A minibinder against a fungal carbohydrate-binding module

The starting design was an 87-residue minibinder that laid a β-sheet against a carbohydrate-binding module family 13 protein from Hydnum rufescens UP504, possibly a single domain of it. Nothing here was measured; all structures and outcomes were computed.

Target sequence: MTLEFGLSYTIINVKSGTALDLDDNNNKYVVGFPIDGNTNQQWILEDAGDGFVRIKNLNGVGKYLCIDGNAKDGAPAICSAHQQTWRIIPESGDPDHLRISFSGINWVIDLANGQSAPDTYVQIWESQGSADNQVWIFKHLKV

Starting design: RRYILVLKIKITAESPEEYLKELKKILEKLGLEIFERVEEIDVGNFGIRFMNAKNGDGRIYLLHVQYDKEEKTAEIYILEKKKKEEQ

Backbone model:
Amino acid sequence: MTLEFGLSYTIINVKSGTALDLDDNNNKYVVGFPIDGNTNQQWILEDAGDGFVRIKNLNGVGKYLCIDGNAKDGAPAICSAHQQTWRIIPESGDPDHLRISFSGINWVIDLANGQSAPDTYVQIWESQGSADNQVWIFKHLKV
Amino acid sequence: RRYILVLKIKITAESPEEYLKELKKILEKLGLEIFERVEEIDVGNFGIRFMNAKNGDGRIYLLHVQYDKEEKTAEIYILEKKKKEEQ
């Protein structure tokens, strides 16, 4: 895994080709949105120790990827001041293809039905080995 | 973020060069000019290309193409960015 702390990434869903995006209409919910180069699609990894990371959105002070409410299938992905930890888990057949695990447990960032439509909701869901909509790549895009 | 979907189409293309020809025709018909750097990235089976364009009035459009290398299809989205808060 070659991800660097402090570097800005666009996080792109393998099934949809759309990016993890902090919705600038509400500044709370994280959605899938076509790649547009804006800072609300730029994420910075911070070291949280023991192989965990915090995932901060560039478009705002102290906005970290987390969930709304209790952990369960379908819990919405949001950004808030809460410094939720995640574990980045590579796929065994392709180390650039990554799952984003909630606190290192078997719930991962999931794009609802892998849809490419703008504003498709993002959630956590039980990790499913065949589910491409739970697989992401981190790209440094020069904007 | 408020967008108006202008175009969503899926076309057959043997290569990115072919779908770029079709995209260029579409942009000319819509009066759109690309004004920012074009990026292309590989995401599994897809080649993803995105760019911004503007019309003669300065309205901003998002262009997004997802090219399926196995099916040989390009799915093209063109979205018009609505005015912020002034609407």

Binder residues I41, V43, F46, I48 and F50 formed a nonpolar face against the target's I12, K15, G17, I35, D36, I137 and L141. At the binder's N-terminus, R1 made salt bridges with target D21 and D24. Each round altered the parent sequence, meaning the best design up to that point. Residues below are the binder's unless assigned to the target.

Round 1 tried R37→N, at a strand 2 arginine that grazed target V143. The predicted interaction was essentially unaffected, and the parent sequence stayed. The asparagine found no lasting partner, suggesting a peripheral site, although Q66 lost its hydrogen bond to the backbone of target S16.

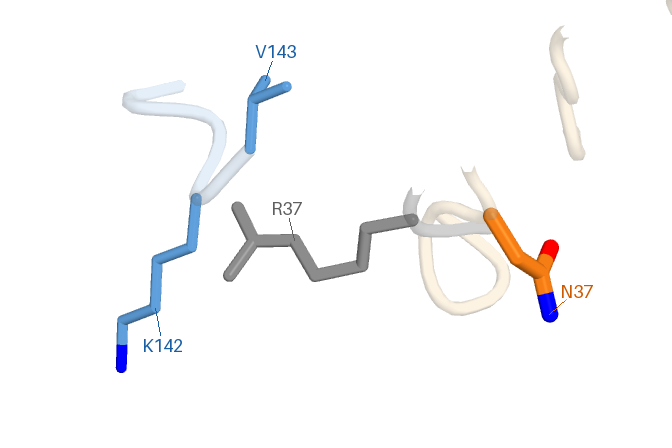
R37→N near target K142 and V143, with the old side chain gray, the new one orange and target residues blue. Throughout, dashed lines are the polar contacts of just the one model drawn; the description keeps to bonds found in a majority of the models.

In round 2, V43→M replaced a strand 2 valine resting on target I12 and I137. There was reason to expect neither stronger nor weaker binding, so it was not kept. Methionine met target V14 and I137, apparently trading one nonpolar contact for an equivalent one.

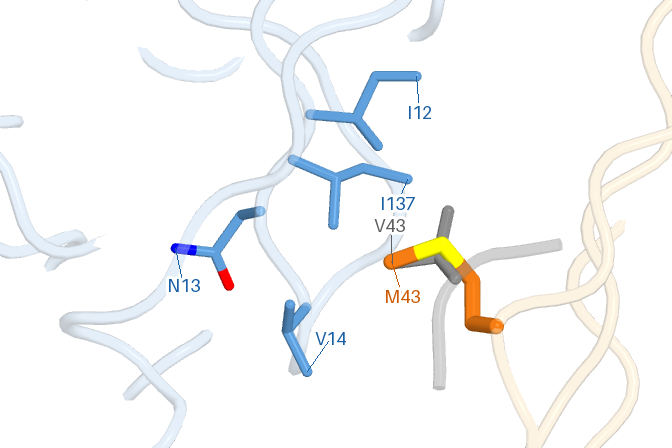
V43→M with target I12, N13, V14 and I137.

Round 3 made D42→N, removing a strand 2 charge at the fringe of target K139. Computed against the parent sequence, the outcome was about flat, and the aspartate stayed. Asparagine only brushed target I137, so this charge probably mattered little.

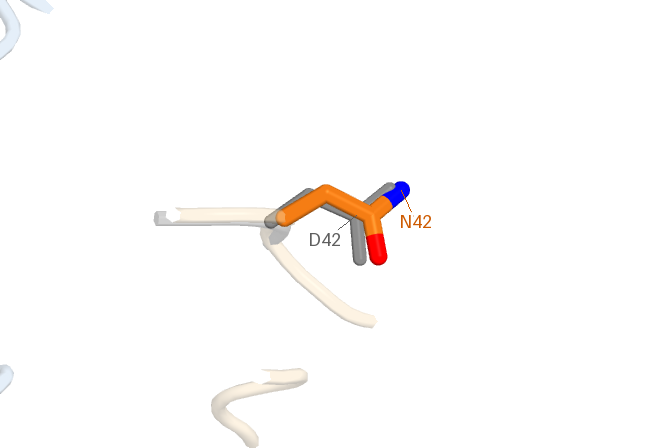
D42→N, with no target residue near enough to draw.

Round 4 tested L62→E in strand 4, where leucine lay against target D36. The predicted interaction suffered, and leucine was retained. The variant could not be placed reliably on the target; a carboxylate beside that aspartate would plausibly be repelled and costly to strip of water.

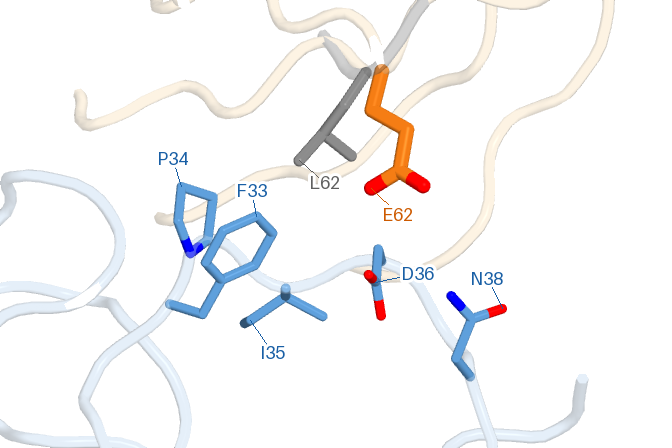
L62→E laid onto the earlier pose, with target F33, P34, I35, D36 and N38.

Round 5 combined Y3→F + R37→Y + I48→V. Y3 in the N-terminal loop had leaned on target F33, R37 had skimmed target V143, and I48 in strand 3 had covered target G17. Binding was expected to be about as strong as before, and the parent sequence stood. F3 touched target F33 and D36, Y37 made no stable contact, and V48 still covered the glycine. The two conservative substitutions seemed to preserve the packing.

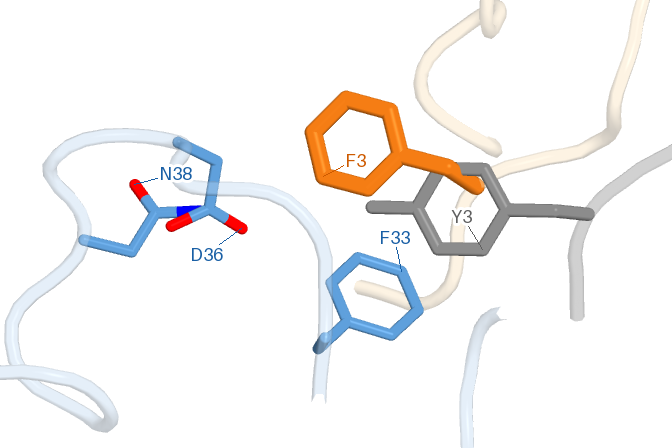
Y3→F with target F33, D36 and N38.

In round 6, F46→W enlarged a strand 3 ring lying on target K15. The computed outcome was roughly neutral, and the substitution was left behind. Tryptophan kept that contact and hydrogen-bonded to the backbone of target V14 and K15, perhaps gaining no more than it gave up in bonds to water.

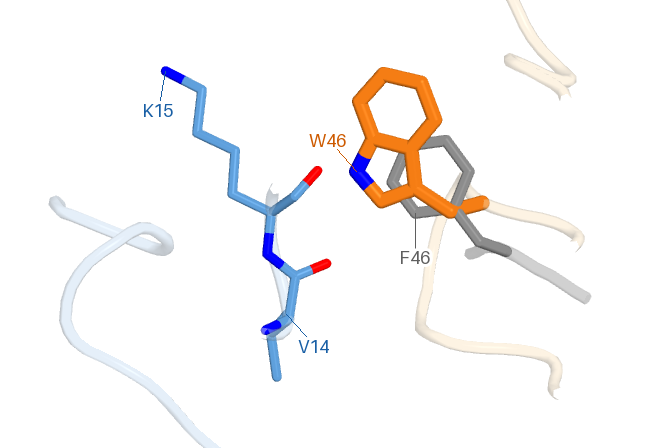
F46→W with target V14 and K15.

Round 7 introduced F46→Y + I48→E + Q66→M. The first two residues had rested on target K15 and G17, while Q66 in strand 4 bonded to the backbone of target S16. The modelled interaction deteriorated, and the set was dropped. No dependable pose emerged. Burying a charge against the glycine and removing a hydrogen-bonding amide were both possible causes.

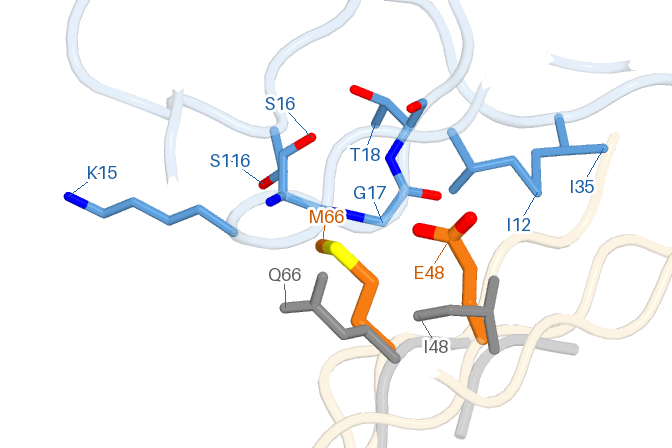
Q66→M + I48→E laid onto the earlier pose, near target K15, S16, G17 and T18.

Round 8 made K82→P in the C-terminal loop, where lysine had no persistent contact with the target. There was reason to expect stronger binding, and the variant became the parent sequence. Proline had no such contact either, so the interface did not explain the gain; it may have stiffened the tail.

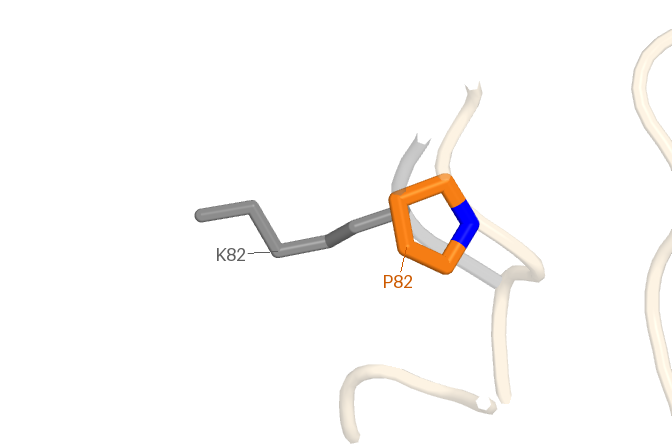
K82→P, with no target residue within drawing range.

Round 9 brought A13→V + E39→F + F46→L. A13 in strand 1 and E39 in strand 2 had lacked steady partners, whereas F46 lay on target K15. Computed against the parent sequence, the outcome was positive, and all three were carried forward. F39 settled on target I35 and L141, L46 only skimmed target V14 to G17, and V13 remained uninvolved. Elsewhere Y3 exchanged target F33 for N38, and Y77 replaced L79 on target P34. The new hydrophobic packing at position 39 was a plausible source of the gain, but was never tested alone.

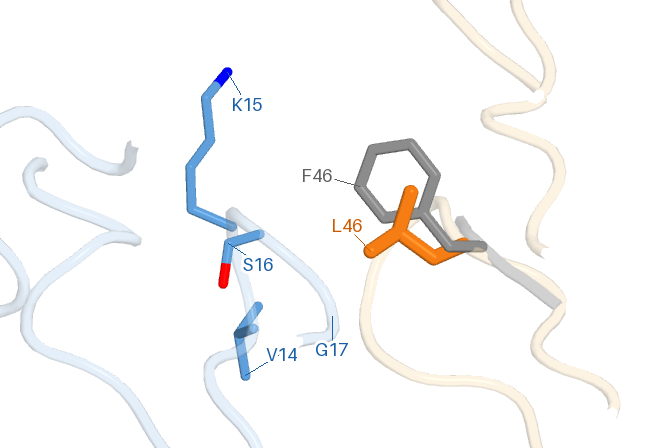
F46→L with target V14, K15, S16 and G17.

In round 10, E80→K reversed a strand 5 charge that had no regular partner on the target. The predicted interaction benefited greatly, giving a new parent sequence. Lysine made no lasting contact either. L79 regained target P34, while R1 and Y77 lost hydrogen bonds to target D24 and S116, respectively. These shifts hardly explained so large a gain; longer-range attraction to the target's aspartates may have contributed.

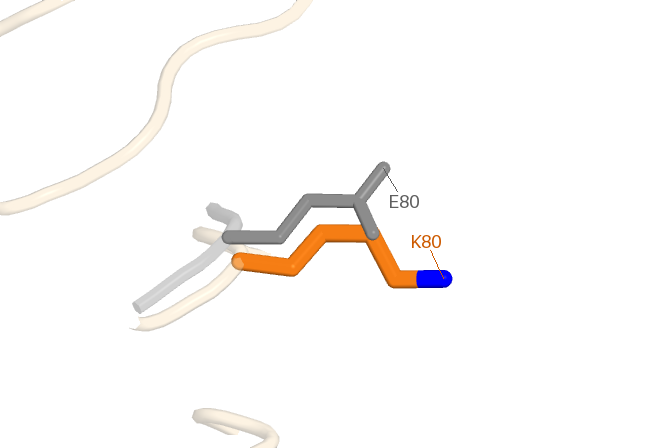
E80→K, with no target residue close enough to show.

Round 11 tried R2→F + Y3→F + L5→Y. R2 had grazed target D24, Y3 had rested on target D36 and N38, and L5 in strand 1 had met target P118. Weaker binding was expected, and none was adopted. F2 reached target N38 and Y5 kept the proline contact, but F3 loosened and L79 left target P34. Losing a positive charge near an acidic patch may have added to the cost.

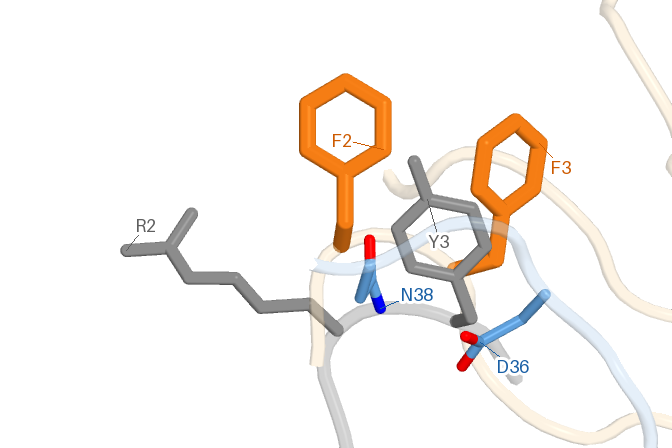
R2→F + Y3→F near target D36 and N38, with the old binder laid onto the new pose.

Round 12 joined R1→G + L32→Y + E75→I. R1 by then paired with target D21, D23, D24 and D119, loop residue L32 had no steady contact, and E75 in strand 5 hydrogen-bonded to target S116. The computed outcome was strongly negative, and the parent sequence remained. G1 and I75 scarcely reached the target, and Y32 stayed uninvolved. R2 took over target D21 and D23, but this apparently could not offset the lost polar contacts and the loosening of L79.

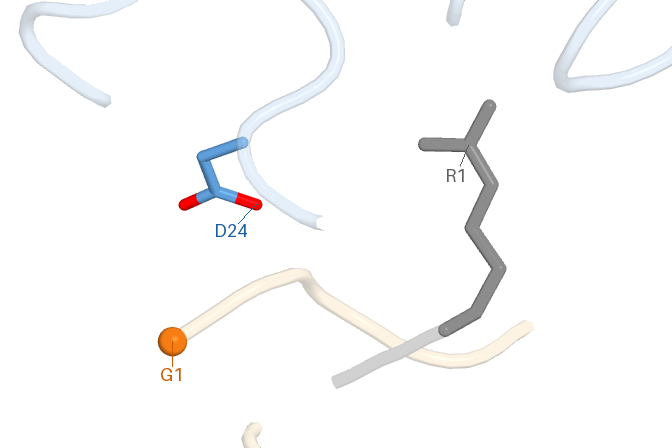
R1→G near target D24, with the old binder laid onto the new pose.

Round 13 made I9→F at a strand 1 position without a stable target contact. The predicted interaction suffered severely, so isoleucine stayed. No reliable pose was found, and contacts offered no explanation. The larger ring may have disturbed the binder's own core.

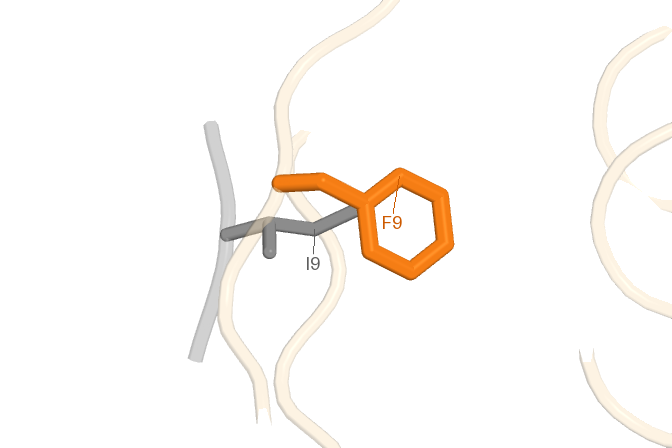
I9→F, with no target residue near enough to appear.

Round 14 tested Y3→K + Q66→I + L79→Y. Y3 had touched target D36 and N38, Q66 had bonded to the backbone of target S16, and L79 in strand 5 had nestled against target F33, P34 and D36. There was reason to expect much weaker binding, and the set was discarded. The binder's placement became uncertain. Crowding at position 79 or the missing glutamine amide could have been responsible, though no substitution was isolated.

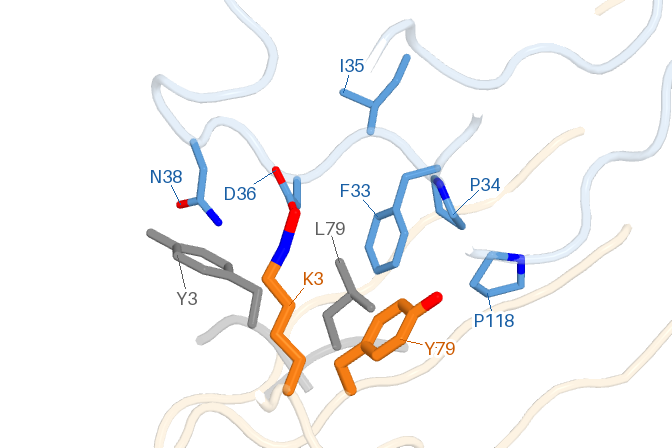
Y3→K + L79→Y with target F33 to D36, N38 and P118.

Round 15 applied L46→A + I48→S + Y77→F. L46 had skimmed target V14 to G17, and I48 had covered that glycine. Y77 in strand 5 had lain on target P34 and P118 while bonding to the backbone of target S116. Computed against the parent sequence, the result was far poorer and was not kept. The binder shifted: A46 lost touch, S48 made only glancing contact, and F77 lay along target S116 to P118 without the hydrogen bond. Less nonpolar bulk and the missing tyrosine hydroxyl may together have unseated the sheet.

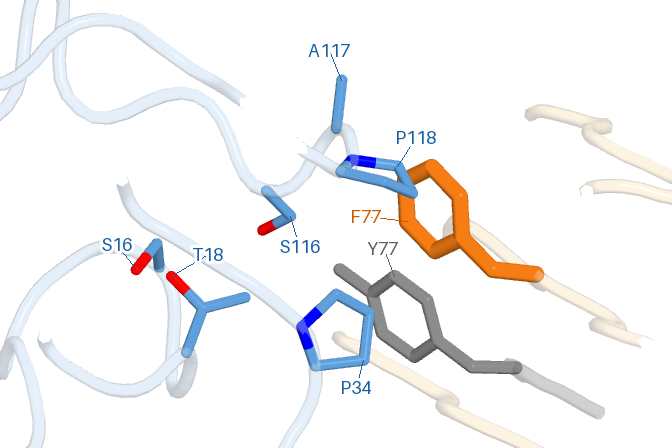
Y77→F with target P34, S116, A117 and P118.

Round 16 made L62→I, exchanging the leucine on target D36 for its β-branched isomer. The modelled interaction suffered, and leucine stayed. Isoleucine still touched the aspartate, while R2 displaced R1 from target D21 and D23. Since glutamate had also fared worse here, the site may have depended on leucine's shape as well as its neutrality.

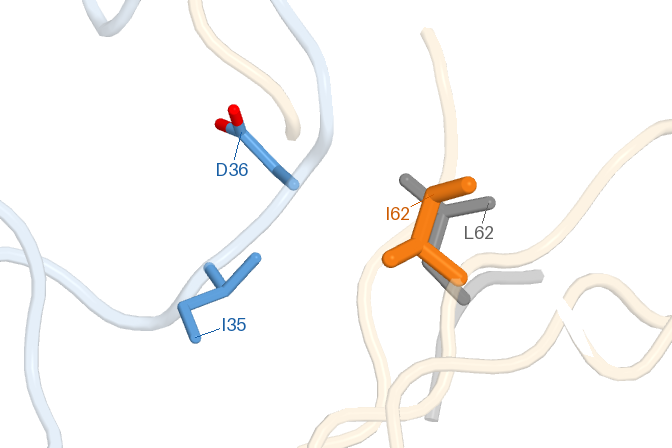
L62→I with target I35 and D36.

The best design was that of round 10, carrying A13→V + E39→F + F46→L + E80→K + K82→P. It was predicted to bind far better than the start, with a confidently modelled interface.

Final design: RRYILVLKIKITVESPEEYLKELKKILEKLGLEIFERVFEIDVGNLGIRFMNAKNGDGRIYLLHVQYDKEEKTAEIYILKKPKKEEQ

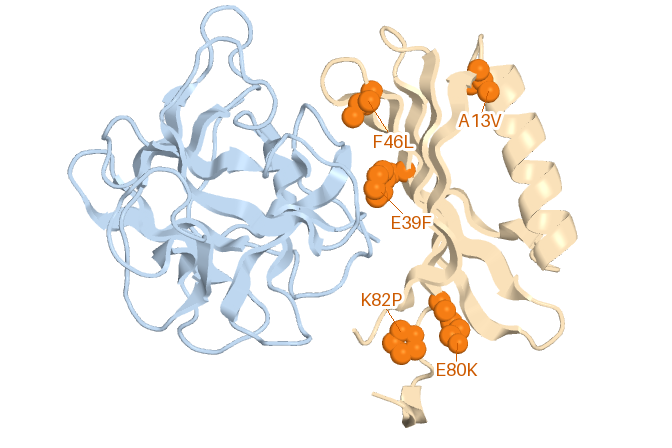
The final complex, with the target pale blue, the binder pale orange and side chains that differ from the start as orange spheres.

The predictions favored a nonpolar sheet face, with F39, I41, V43 and F50 over the target's I12, V14, I35, I137, L141 and V143, isoleucine or valine at position 48 over target G17, and leucines at 62 and 79 beside the target's F33 to D36 stretch. Around that face they favored an arginine at position 1 in the target's aspartate cluster, and hydrogen-bonding side chains at 66, 75 and 77 for target S16 and S116. Most of these preferences were inferred from contacts or combined substitutions, whereas K80 and P82 each improved predicted binding alone, without steady target contact. Positions 37, 42, 43 and 46 tolerated some variation. The predictions argued against glutamate or isoleucine at 62 and phenylalanine at 9, and, less certainly, against polar residues at 48 and removal of the N-terminal arginines.